Q: How can a nanobody grip a surface that mixes greasy helical side chains, exposed strand backbone and charges of both signs? That is the problem posed by this site on a transcriptional regulator from Chromatiaceae.

Target: MNRTAVIRVERGRDAALSDLRARFLMAWKTGNYQGEVFVFESPKALFQVLTPERWELIECLHGVGALDAAALAAALRREGQYVDADCQALLEAGLIERDGVGRWCVPFAEIRADFALRGAA

Starting nanobody: QVQLQESGGGLVQAGGSLTLSCAVSGLILLNYIVGWFRQAPGKEREFVAAILWFVGETYYTDSVKGRFTISRDNAKNTVFLQMNSLKPEDTAVYYCAAVRFRGYGPGTNPEEYNYWGQGTQVTVSS

Predicted structure:
């Protein structure tokens, strides 16, 4: 099954929640996968998790495929300790996972960032 | 570290009410489903209710629908289960559980949940 992710920034609750509510209900009632949504409470919260270096790490894994820690650090030309820290942060956010043999991987065929700055209504 | 801690269990007469609480620490619940499960003596752990944290949407097993209400307090990272019109068959250890929403429904199978509390006993006397 191809997994998909949408990154959202949702500060309000009501208006932005209607499509997420519909997505939850559709998944619930039909058993059909509706994609995963990663909600952040603000752009600041999002960018604290998704730094430029961490996004490059995601792009590397997505493009190359699953890599162990040493291979990933080598591919990024980065020090292992900093790559390990970024992987842990991304694992905690749910954006990367370990595969069945312990390699880092991006489990999503597509990741979309979909958020807006809204004026007062 | 993640902790789920249930409270509010006890002994209550049939027809009575009880409110369970589950305090969650170590998780950012925005992307999580929090659910309640129960296990009666000699039986398998069964689904009771779940809430998708961000949107507040809820789901209930049929036997508790209309009697139980799951709710949340965002500020306290706490989930509640209000249990009304209690019956002796509601007697069980009640468990709070959490799993990141994966694009599927509430997840009624206990094996889908990653984080579990220690449980709180609810006993309904006839």
């Amino acid at each position: 099954m191809n997994r998909t992710a949408v990154i959202r920034v949702e500060r309000g609750r009501d208006a932005a929640l209607s499509d997420l509510r519909a997505r939850f209900l559709m998944a619930w009632k039909t058993g059909n996968y509706q994609g995963e949504v990663f909600v952040f409470e603000s752009p600041k919260a999002l960018f604290q998790v998704l730094t430029p270096e961490r996004w490059e790490l995601i792009e590397c894994l997505h493009g190359v495929g699953a890599l162990d820690a040493a291979a990933l650090a080598a591919a990024l030309r980065r020090e292992g300790q900093y790559v390990d820290a970024d992987c842990q942060a991304l694992l905690e956010a749910g954006l990367i996972e370990r595969d069945g043999v312990g390699r880092w991987c991006v489990p999503f065929a597509e990741i979309r960032a979909d958020f807006a700055l809204r004026g007062a209504a | 570290q993640v902790q789920l801690q249930e409270s509010g269990g006890g002994l209550v007469q049939a027809g009575g009410s009880l409110t369970l609480s589950c305090a969650v620490s170590g998780l950012i619940l925005l992307n999580y489903i929090v659910g309640w499960f129960r296990q009666a003596p000699g039986k398998e752990r069964e689904f009771v209710a779940a809430i998708l944290w961000f949107v507040g949407e809820t789901y209930y097993t049929d036997s508790v629908k209309g009697r139980f209400t799951i709710s949340r307090d965002n500020a306290k990272n706490t989930v509640f289960l209000q249990m009304n019109s209690l019956k002796p068959e509601d007697t069980a250890v009640y468990y709070c559980a959490a799993v990141r929403f994966r694009g599927y429904g509430p997840g009624t199978n206990p094996e889908e949940y990653n984080y579990w509390g220690q449980g709180t006993q609810v006993t309904v006397s006839s």

A: Each step makes one swap in the binder and is compared with the template, the best design so far. All structures and outcomes here are computed, not measured.

Q: Binder Tyr104 rests against target Met1 and Tyr33. I'm deciding whether to order Tyr104Phe: is it predicted to bind better or worse?

A: About the same, so the template stays. Phe104 keeps both contacts, suggesting that the hydroxyl adds little. Elsewhere, binder Val55 loses its backbone hydrogen bond to target Arg21.

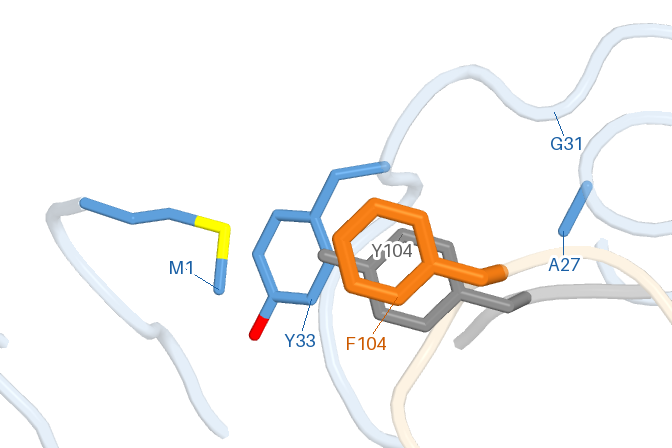
Tyr104Phe is shown with the old side chain in gray, the new one in orange, and target Met1, Ala27, Gly31 and Tyr33 in blue. Dashes in these pictures mark polar contacts in a single prediction; the text goes by what most predictions agree on, which may be fewer bonds.

Q: Binder Leu30 only grazes target Val39 and Glu41. Is Leu30Ile expected to bind less well?

A: No, just as well in the prediction, and leucine stays. Ile30 settles against target Val39, and binder Phe101 reaches target Trp28, apparently without net benefit.

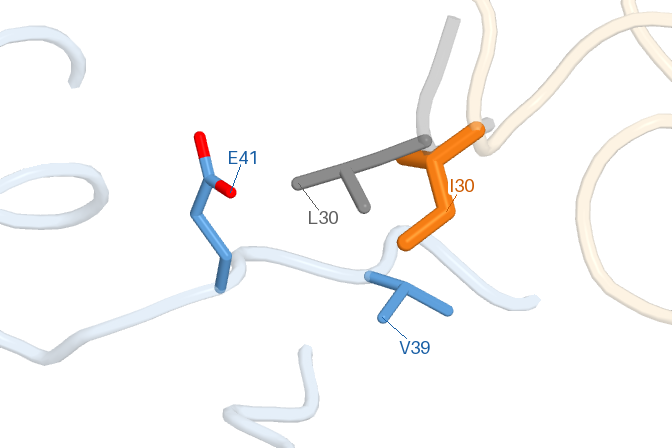
Leu30Ile is shown beside target Val39 and Glu41.

Q: Binder Arg100 forms a salt bridge with target Glu36, leans on target Phe38 and lies near the like-charged target Arg3. Is predicted binding lower or higher after Arg100Lys?

A: Lower, so arginine stays. Lys100 touches target Gly94 instead. Positive charge alone seems insufficient; arginine's longer reach and flat guanidinium group probably help it engage both acid and ring.

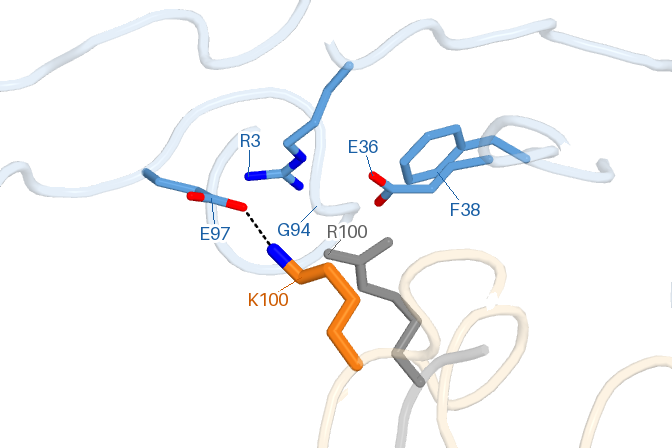
Arg100Lys is shown among target Arg3, Glu36, Phe38, Gly94 and Glu97.

Q: Binder Glu57, in CDR2, touches target Leu25. Does Glu57Phe gain or lose modelled affinity?

A: Neither, and the swap is set aside. The ring spreads across target Arg21, Leu25 and Trp28, so broader contact need not improve a design.

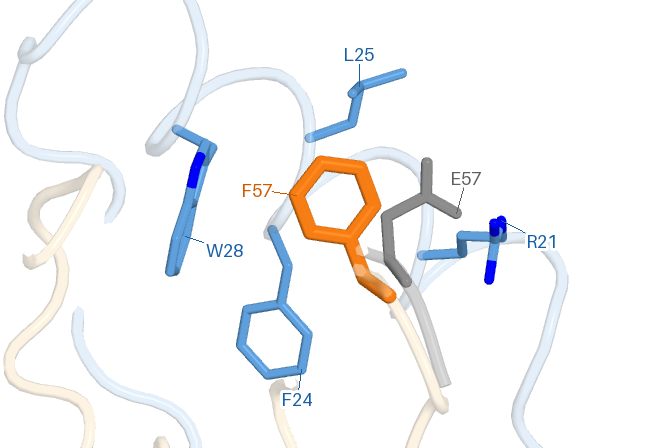
Glu57Phe is shown with target Arg21, Phe24, Leu25 and Trp28.

Q: Back at binder Leu30, which skims target Val39 and Glu41, does Leu30Val make the modelled binder less sticky?

A: No, it is predicted to be equally sticky, and the template holds. Val30 meets target Val39, while binder Phe54 and Val55 pick up target Arg21 and Leu25, respectively. A smaller branched side chain seems adequate in this template.

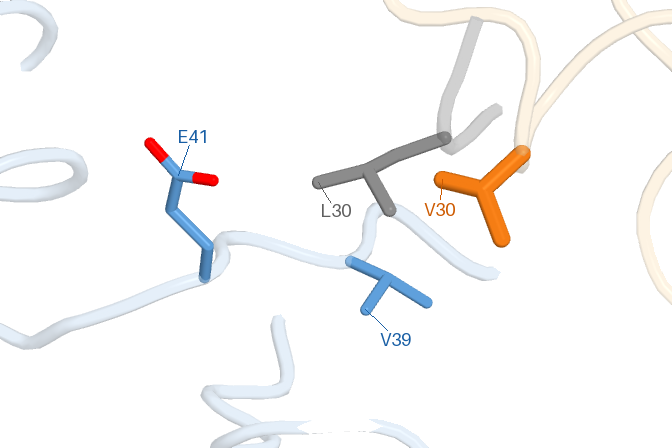
Leu30Val is shown beside target Val39 and Glu41.

Q: Binder Tyr115, in CDR3, makes no lasting contact with the target. Does Tyr115Trp raise, lower or preserve predicted binding?

A: It raises it, and this becomes the template. Trp115 has no stable target contact either, but binder Ile28 now meets target Glu92, and binder Leu29 meets target Phe38 and Phe40. The larger ring may reposition CDR1 indirectly, though the contacts don't show how.

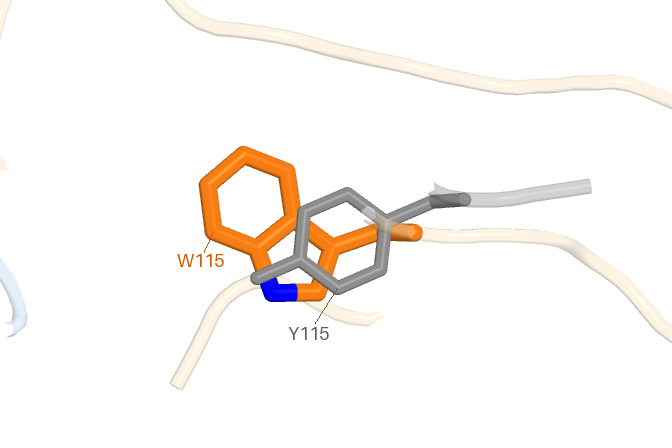
Tyr115Trp is shown, with no target residue near enough to draw.

Q: Binder Ile28 now lies against target Glu92. If I order Ile28Val, should I expect better or worse binding?

A: Neither; the prediction is about the same, and isoleucine stays. Val28 touches target Val49 instead, perhaps an even trade.

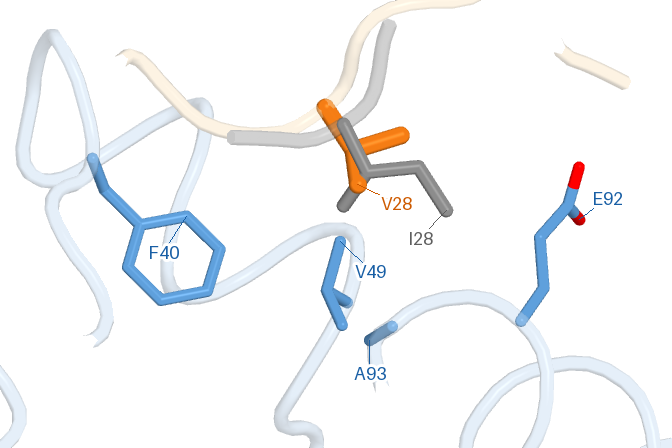
Ile28Val is shown with target Phe40, Val49, Glu92 and Ala93.

Q: Binder Arg100 still engages target Glu36 and Phe38, close to target Arg3. Is Arg100Ser predicted to bind less well than the template?

A: Yes, less well, so it is dropped. Ser100 finds no consistent partner. As with lysine, losing the salt bridge and aromatic contact without adequate replacement is the likely cost.

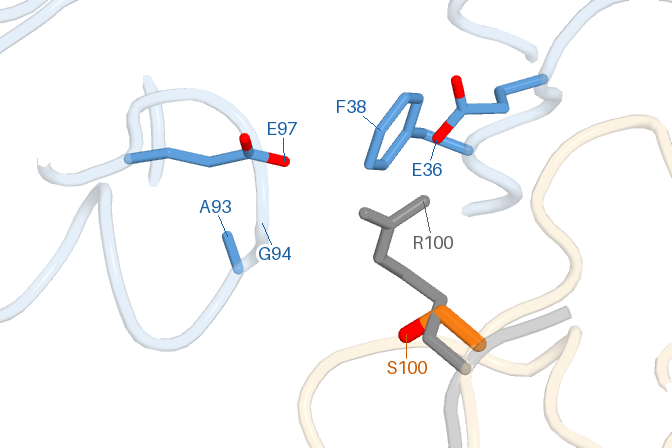
Arg100Ser is shown with target Glu36, Phe38, Ala93, Gly94 and Glu97.

Q: Binder Thr58 just brushes target Trp28. Is computed binding lower or higher after Thr58Ile?

A: Essentially the same, and threonine remains. Ile58 has no persistent target contact, so this side chain probably contributes little.

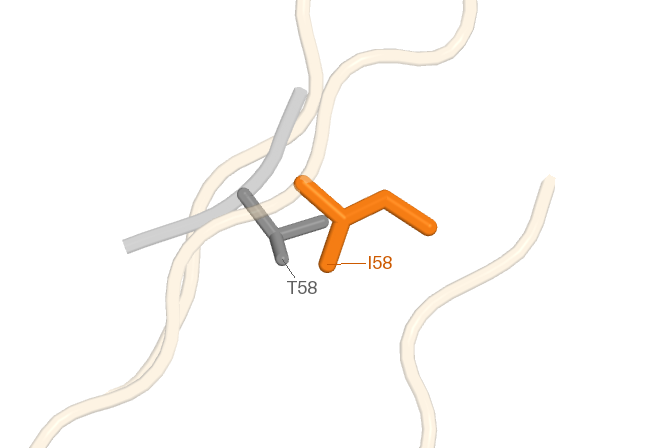
Thr58Ile is shown, with no target residue close enough to include.

Q: Binder Asn31 touches target Phe24 and Val39 and hydrogen-bonds to the backbone of target Val37 and Val39. Does Asn31Lys gain or lose predicted affinity?

A: It loses affinity in the model, and asparagine stays. Lys31 lies against target Leu20 and Phe24, without those backbone bonds, and binder Ile28 and Leu29 lose their packing. Binder Tyr32 and Arg100 gain bonds to the backbone of target Glu92 and Ala93, respectively, and binder Phe54 reaches target Arg21, but these don't compensate. The short amide probably holds CDR1 against the strand in a way lysine cannot.

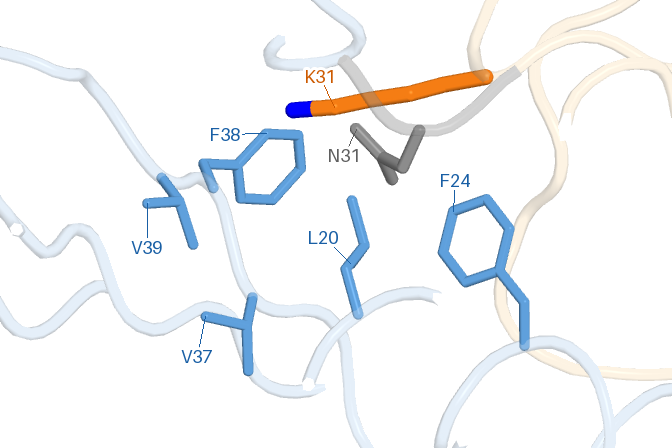
Asn31Lys is shown with target Leu20, Phe24, Val37, Phe38 and Val39.

Q: With binder Ile28 resting on target Glu92, is Ile28Thr expected to make the binder less sticky?

A: No, equally sticky by prediction, so the template is unchanged. Like valine, Thr28 contacts target Val49. The position appears to tolerate smaller branched residues, polar or not.

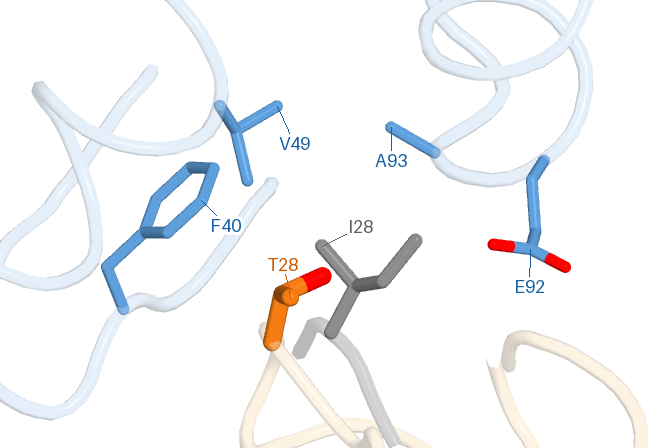
Ile28Thr is shown with target Phe40, Val49, Glu92 and Ala93.

Q: Binder Val99 has no regular partner on the target. Does Val99Arg raise, lower or preserve modelled binding?

A: It preserves it, and valine is kept. Arg99 finds no partner either, but binder Arg100 moves away from target Glu36, Phe38 and Arg3. It bonds to the backbone of target Glu92 and touches target Ala93 and Gly94, an arrangement that seems to serve as well.

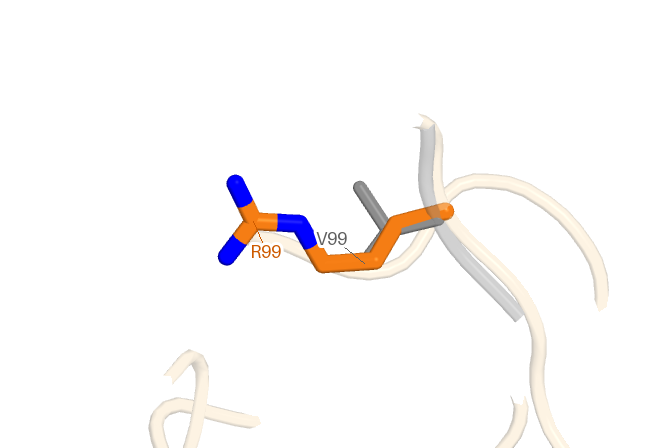
Val99Arg is shown, with no target residue near enough to appear.

Q: Binder Phe101 sits against target Phe24 and Ala27. Before I order Phe101Asp, is it predicted to bind better or worse?

A: Better; predicted binding improves, and the swap joins Trp115 in the template. Asp101 still touches target Phe24 and forms a salt bridge with target Arg23, a plausible source of the gain. Binder Leu29 also reaches target Val39, while binder Ile33 and Arg102 stop packing against target Trp28 and Glu36, respectively.

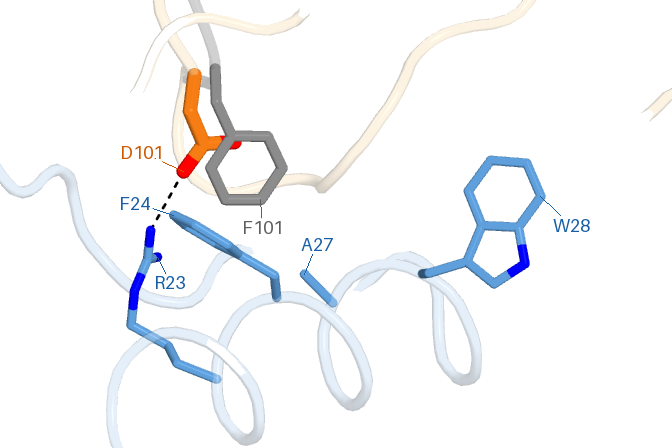
Phe101Asp is shown with target Arg23, Phe24, Ala27 and Trp28.

Q: Binder Leu30 now nestles against target Val39, Phe40 and Glu41, with a backbone-to-backbone hydrogen bond to that valine. Is Leu30Ala expected to bind less well?

A: Yes, far less well in the prediction, so leucine stays. Ala30 scarcely reaches target Val39, and the backbone bond disappears. Binder Ile28 loses target Glu92, and binder Leu29 loses target Phe38 and Val39. New packing of binder Asn31 against target Phe38 and a salt bridge from binder Arg100 to target Glu97 don't make up for it. Alanine is probably too small to keep the loop seated. Isoleucine and valine offer more bulk, though their steps use a template with looser contact here.

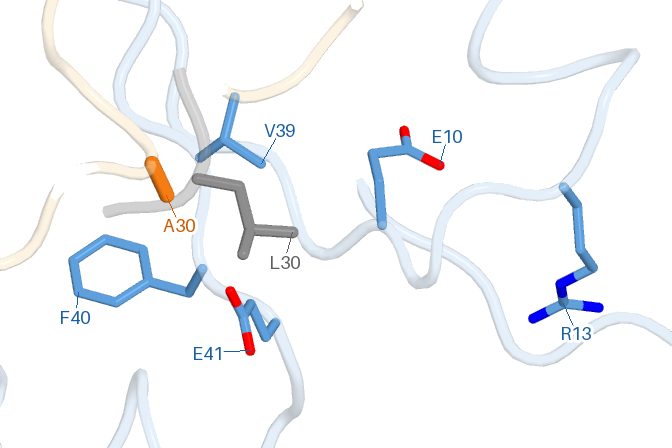
Leu30Ala is shown with target Glu10, Arg13, Val39, Phe40 and Glu41.

Q: Binder Pro106 leans on target Trp28. Is predicted binding lower or higher after Pro106Phe?

A: Higher, and the swap enters the template. Phe106 contacts both target Phe24 and Trp28, and binder Ile33 also gains contact with target Phe24. The ring likely covers this aromatic patch more fully than proline does.

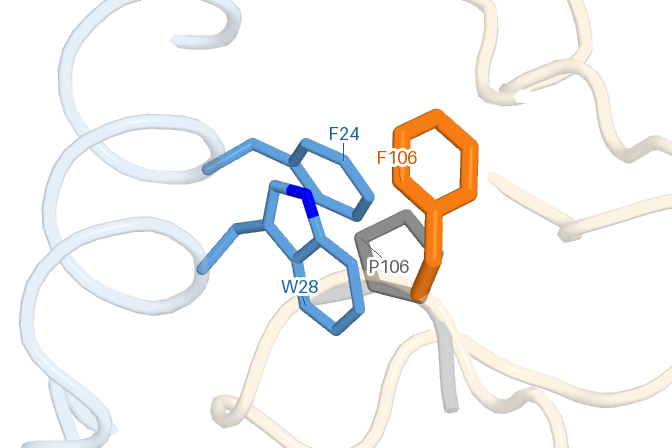
Pro106Phe is shown beside target Phe24 and Trp28.

Q: Which design comes out best overall?

A: The one carrying Tyr115Trp, Phe101Asp and Pro106Phe. It is predicted to bind far better than the start, and its interface is modelled with confidence.

Final sequence: QVQLQESGGGLVQAGGSLTLSCAVSGLILLNYIVGWFRQAPGKEREFVAAILWFVGETYYTDSVKGRFTISRDNAKNTVFLQMNSLKPEDTAVYYCAAVRDRGYGFGTNPEEYNWWGQGTQVTVSS

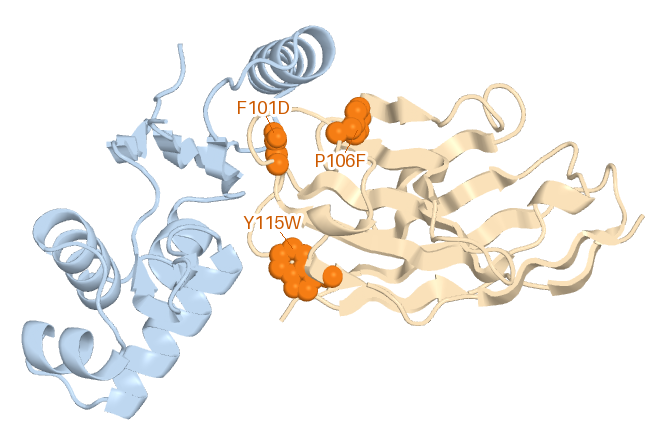
The whole final complex is shown with the target in pale blue, the binder in pale orange, and the side chains changed from the start as orange spheres.

Q: So what does this target want from a binder?

A: The predictions favor a CDR1 seated along the target strand from Val37 to Phe40. Binder Leu29 and Leu30 supply hydrophobic bulk, and the amide of binder Asn31 bonds to the target backbone. Tryptophan at binder position 115 seems to support this indirectly.

On the helix, they favor hydrophobic cover for target Phe24 and Trp28, supplied by binder Phe106 together with Ile33, Leu52 and Tyr59. Aspartate is preferred to phenylalanine at binder position 101, although its salt bridge to target Arg23 is absent from the final model, leaving the reason uncertain. Binder position 100 favors arginine, which can engage both target Glu36 and Phe38.

In the binder, the predictions argue against alanine at 30, lysine at 31, and lysine or serine at 100. The swaps tried at 28, 57, 58, 99 and 104 make little predicted difference.